# Mutations of a minibinder against a putative Sphingomonadaceae transcriptional repressor

Target, a putative transcriptional repressor from Sphingomonadaceae: MQHEADGRARILAAARTLFSANGFHQTSMAQLASAAQVSVGQIYRLFKGKEEVIEALVRIDSDAWTAQMTILRSRLDAHELSAEQAFEAMLLHSTDEKEEALLFEIMAEAFRNEAVGKMIGQLCIGFRVVLRDFACVANPDLSGEALDAAEELLLACMFGLGHRTLSRPKLPAASTARRAAETIVAGLKAIH

Starting design, a 63-residue minibinder: MRFRFSGNSETFEAALRLLRYMIDYARRRIDDDGGDDGEEREEYRQVIFHLAFIAFILFLFRS

The site is mostly helical. It includes a nonpolar surface around target L153, A156, G160 and G187, acidic residues such as E145, E152 and E182, and the basic R179. The binder meets it with an N-terminal loop and two helices. Throughout, residues numbered above 100 belong to the target, and all others to the binder.

All structures, and every effect on binding, are computed rather than measured. Each candidate is made from and compared with the incumbent, the best design so far.

## 1. E10K and L18I

With E10K and L18I in helix 1, predicted binding is improved, and both mutations are carried forward. E10 lies near the like-charged target E145, whereas K10 just grazes that residue. I18 retains the leucine's contacts with L153, G187 and I191 and adds A149. Relief of repulsion and a better nonpolar fit are both plausible causes, and this candidate cannot separate them.

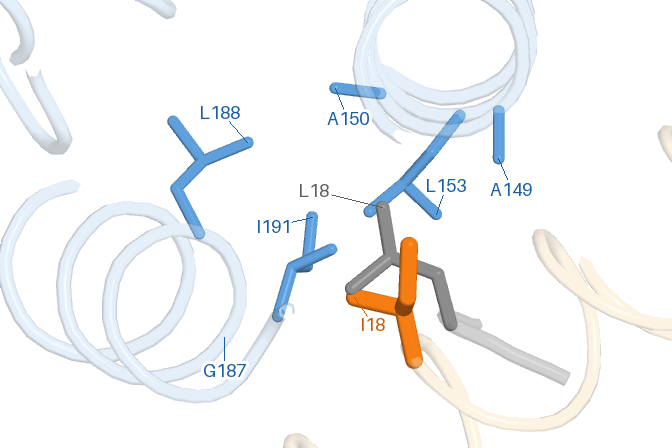
L18I, with the old side chain in gray, the new one in orange and target residues, including A149, L153, G187 and I191, in blue. Each close-up shows one of several predicted models, with close polar atoms joined by dashes; a bond that most other predictions lack is treated as absent in the text.

## 2. F5H, Y25D and E43D

The candidate carrying F5H, Y25D and E43D greatly underperforms the incumbent in silico. Beforehand, loop residue F5 rests on target L155, A156 and F159, Y25 in helix 1 covers T183 and A186, and E43 in helix 2 forms a salt bridge with R179. The mutant cannot be placed reliably on the target, so its contacts are unknown. Exchanging nonpolar surface for polar groups and shortening the acid could all contribute.

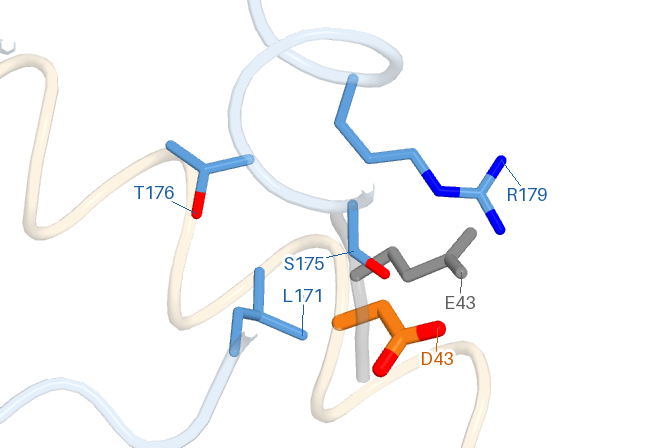
E43D beside target L171, S175, T176 and R179.

## 3. Y25E

Y25E alone is predicted to impair binding severely. The glutamate still reaches target A186 but loses T183, and new contacts elsewhere, including a backbone hydrogen bond from binder F5 to R128, do not compensate. The tyrosine ring probably covers this part of the target helix better than a flexible side chain can, and a negative charge near E182 may add to the cost.

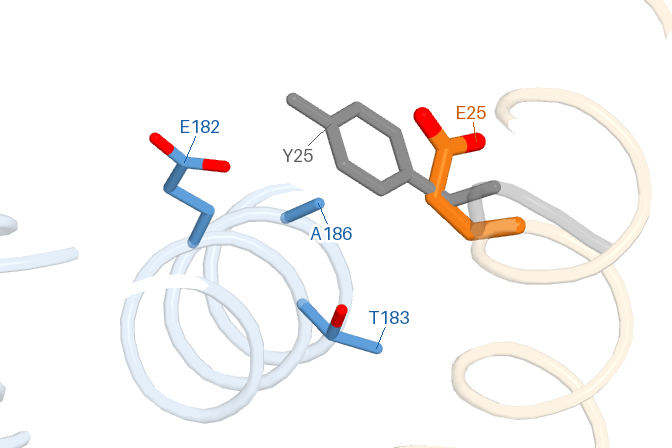
Y25E with target E182, T183 and A186.

## 4. A15R and Y21G

Predicted affinity is far lower with A15R and Y21G, both in helix 1. In the incumbent, A15 lightly touches target A149, E152 and L153, while Y21 lies across A186, G187 and A190. No dependable binding mode emerges for the candidate. Glycine removes the ring and tends to destabilize helices, and arginine may be too large for the alanine's space, so either could be responsible.

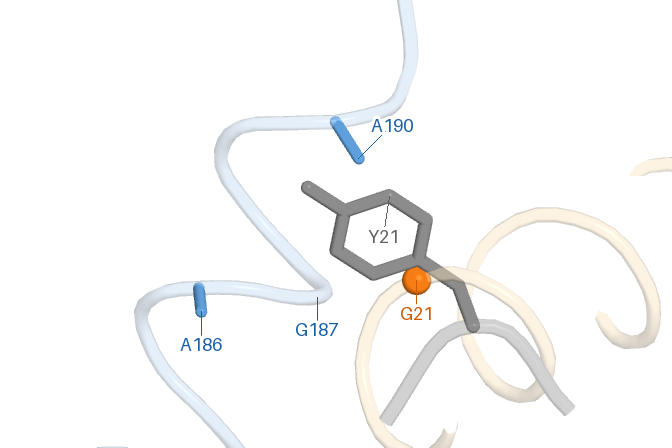
Y21G opposite target A186, G187 and A190.

## 5. F3Y, F5E and T11Y

Combining F3Y, F5E and T11Y leaves predicted binding sharply reduced. The incumbent's loop sets F3 against target M107 and F111, and F5 against L155, A156 and F159, while T11 in helix 1 meets D148 and E152. The modelled complex is too uncertain to assign new contacts. A charge on the nonpolar patch beneath F5 is a likely liability, although added bulk at positions 3 and 11 may also matter.

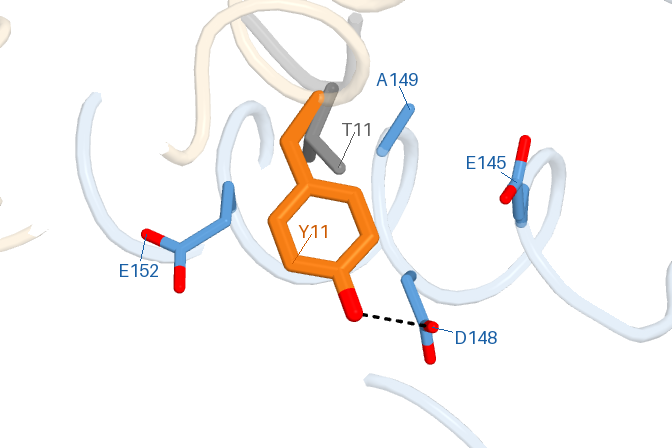
T11Y near target E145, D148, A149 and E152.

## 6. A15F

The single mutant A15F underperforms in silico. The phenylalanine makes fuller contact with target E152 and L153 than alanine does, but binder F5 loses its hold on L155, A156 and F159. A large side chain on this face of helix 1 appears to displace the loop, at a cost that exceeds the local gain.

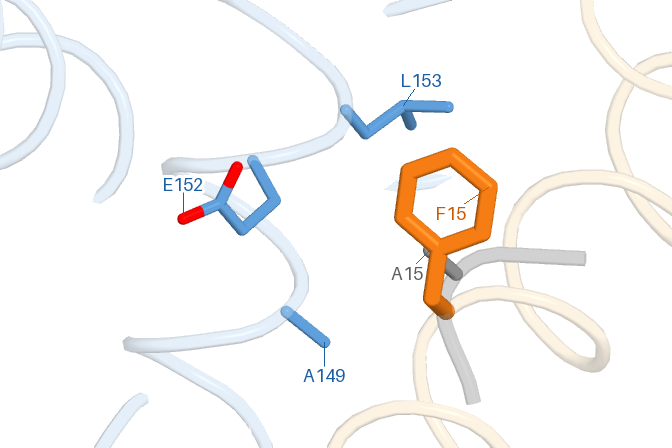
A15F with target A149, E152 and L153.

## 7. Y25V and F49Y

Y25V together with F49Y is predicted to impair binding. Like glutamate earlier, valine at position 25 keeps target A186 and gives up T183. In helix 2, Y49 touches S167 just as F49 does. The lost coverage at position 25 is the likelier cause, suggesting that nonpolar character alone is insufficient there, but the two mutations are not separated.

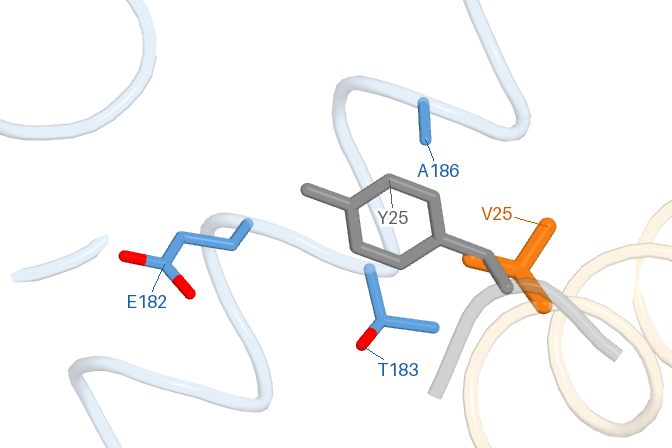
Y25V facing target E182, T183 and A186.

## 8. S6T, Y44F and H50F

The candidate with S6T, Y44F and H50F outperforms the incumbent in silico and replaces it. In helix 2, H50 touches target L161 and hydrogen-bonds to S167, whereas F50 settles against C157, G160, L161 and A180. This largely nonpolar surface plausibly suits a phenyl ring better than a polar imidazole.

In the loop, T6 loses the backbone hydrogen bond to E152. F44 stays against R179 but lacks the hydroxyl that bonded to E182, which now pairs with binder Y25. H50F offers the clearest structural explanation, though the gain belongs to the three mutations jointly.

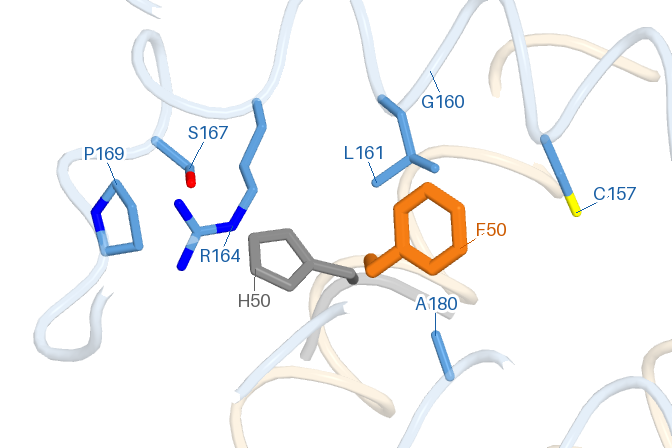
H50F among target C157, G160, L161, S167 and A180.

## 9. A14D, I18F and F61Y

Predicted binding is reduced by A14D, I18F and F61Y. A14 only brushes target A149, while D14 brings a negative charge close to E145. F18 gains A146 and A150 but leaves G187, and Y61, at the end of helix 2, keeps F111 but loses F159. Repulsion from E145 would be consistent with candidate 1, although either of the other mutations could share the cost.

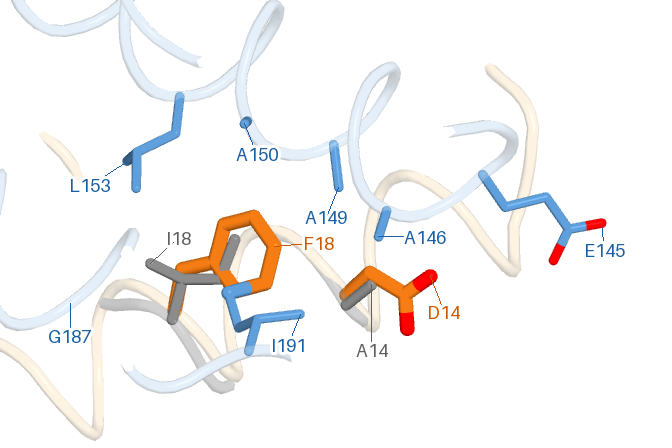
I18F and A14D with target E145, A146, A149, A150, L153, G187 and I191.

## 10. A15G, E43Q and V47I

With A15G, E43Q and V47I, predicted affinity is much lower. E43 forms salt bridges with target R178 and R179, whereas neutral Q43 forms neither and instead hydrogen-bonds to R179. G15 largely withdraws from A149, and I47 meets the same R179, A180 and T183 as valine. Binder Y21 also shifts off A186 and G187. Lost charge pairing, a more flexible helix 1 and crowding at position 47 are all possible causes.

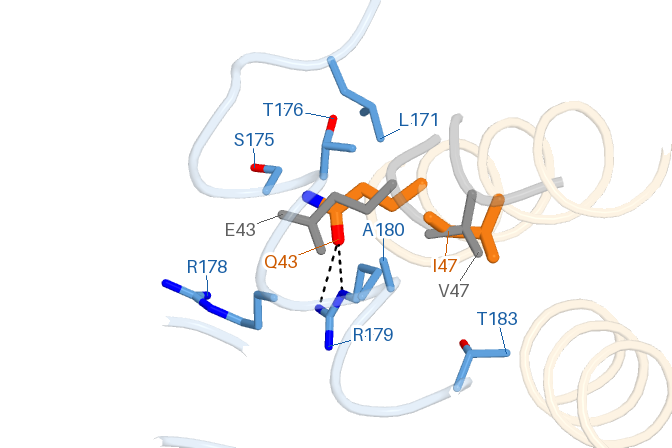
E43Q and V47I beside target R178, R179, A180 and T183.

## 11. F50Q and I57Y

F50Q and I57Y in helix 2 leave predicted binding essentially unchanged, so the incumbent stays. Q50 retains target L161 and reaches R164 but abandons C157, G160 and A180. Y57 keeps the isoleucine's contact with A156, extends over F159 and G160, and hydrogen-bonds to H163. A gain at position 57 may offset a loss at 50, though both mutations could also be nearly neutral.

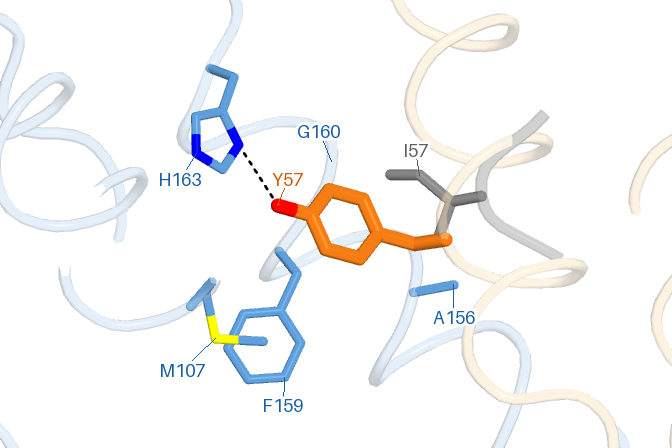
I57Y with target A156, F159, G160 and H163.

## 12. Y25R and F50N

The Y25R and F50N candidate underperforms by a wide margin in silico. Although arginine could in principle pair with target E182, R25 touches only A186, losing T183 and the hydrogen bond to E182. N50 keeps only L161 from the surface that F50 covers. Removing aromatic contacts from both helices at once probably accounts for the size of the drop.

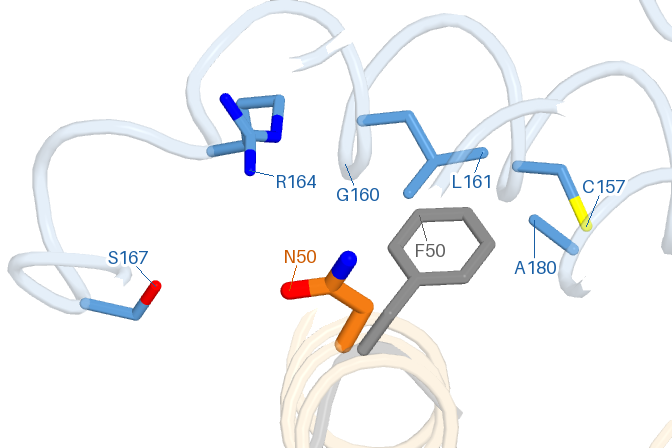
F50N near target C157, G160, L161 and A180.

## 13. Y25N

On its own, Y25N gives lower predicted affinity. The short amide scarcely reaches target A186 and loses E182 and T183, while binder I18 and Y21 also shed contacts along that target helix. A neutral polar group apparently cannot replace the tyrosine's reach and flat surface. The penalty is milder than for Y25E, consistent with an extra cost for negative charge, although the incumbents differ.

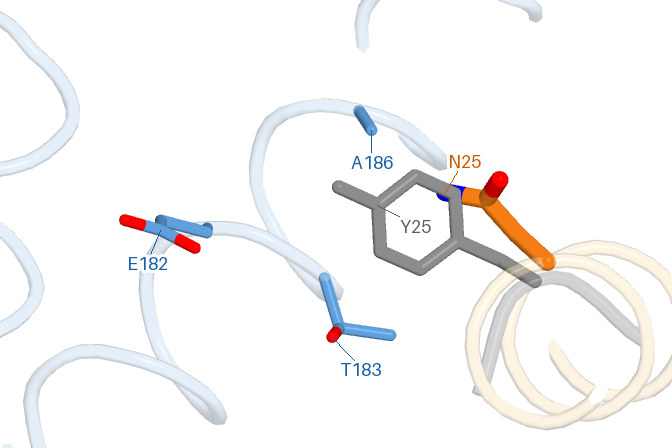
Y25N opposite target E182, T183 and A186.

## 14. Y21E and V47N

Y21E paired with V47N is predicted to impair binding substantially. E21 remains by target G187 and A190 but loses A186. N47 keeps R179 and gains a hydrogen bond to T183 while losing A180, and the bond between binder Y25 and E182 disappears. Both mutations put polar groups against largely nonpolar surface, where the cost of shedding water probably exceeds what the new bond returns.

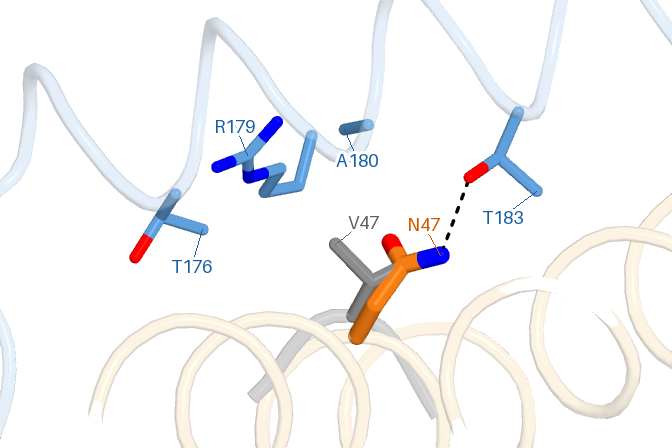
V47N with target T176, R179, A180 and T183.

## 15. I54V

I54V is predicted to improve binding, and this candidate becomes the incumbent. Valine, one carbon smaller, touches the same target A156 and C157 from helix 2, so the local contacts do not explain the gain. Elsewhere, binder T11, A15 and L58 all come into contact with E152. The smaller side chain may let both helices sit more closely on the target.

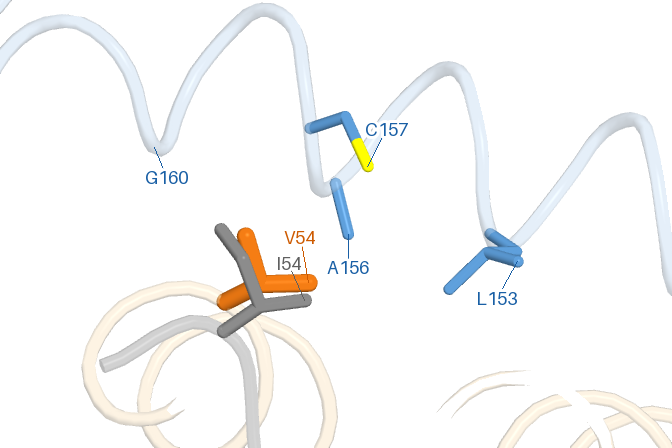
I54V beside target L153, A156, C157 and G160.

## 16. F5D and L51N

Predicted binding is greatly reduced with F5D and L51N. F5 lies against target E152, L155, A156 and F159 and makes a backbone hydrogen bond to R128, while L51 in helix 2 only skims T183. Neither replacement holds a stable target contact, and binder T11 and A15 lose E152. Loss of the loop's aromatic anchor is the most evident explanation, but N51 might also disturb the binder's own fold.

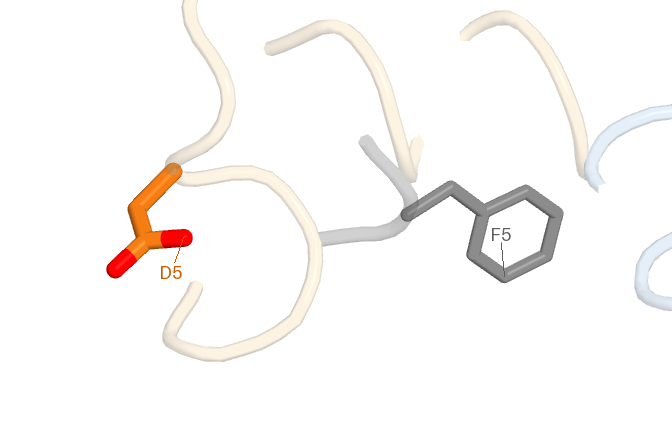
F5D, with the old binder superimposed on the new pose and no target residue near enough to draw.

## The final design and what the target favors

Candidate 15 is the best design overall and far outperforms the starting design in silico. It carries S6T, E10K, L18I, Y44F, H50F and I54V, and its interface is modelled with confidence.

Final sequence: MRFRFTGNSKTFEAALRILRYMIDYARRRIDDDGGDDGEEREEFRQVIFFLAFVAFILFLFRS

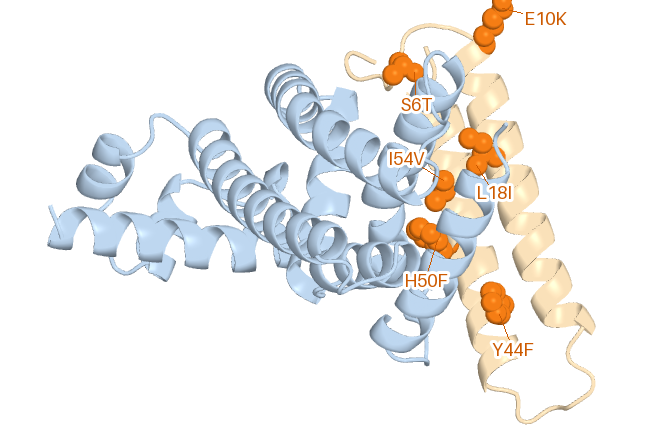
The whole final complex, with the target in pale blue, the binder in pale orange and side chains that differ from the start as orange spheres.

The predictions favor aromatic rings laid over the target's small helical residues. The evidence is most direct for Y25, which covers T183 and A186 and hydrogen-bonds to E182. F5 at L155, A156 and F159, Y21 over G187 and A190, and F50 at G160 and L161 fit the same pattern, although each is changed only alongside other positions. Glutamine at 50 is tolerated when accompanied by Y57.

Between the rings, the favored side chains are nonpolar and modest in size: alanine at 15, isoleucine at 18, and valine at 47 and 54. At the edges, the better designs keep glutamate at 43 to pair with R179 and place no acid at 10 or 14, near E145.

The computed results argue against bulk at 15, glycine in helix 1, polar or charged replacements at 5, 21 and 47, and removal of the tyrosine at 25. A new contact or hydrogen bond is unlikely to raise predicted affinity if it comes at the expense of these anchors.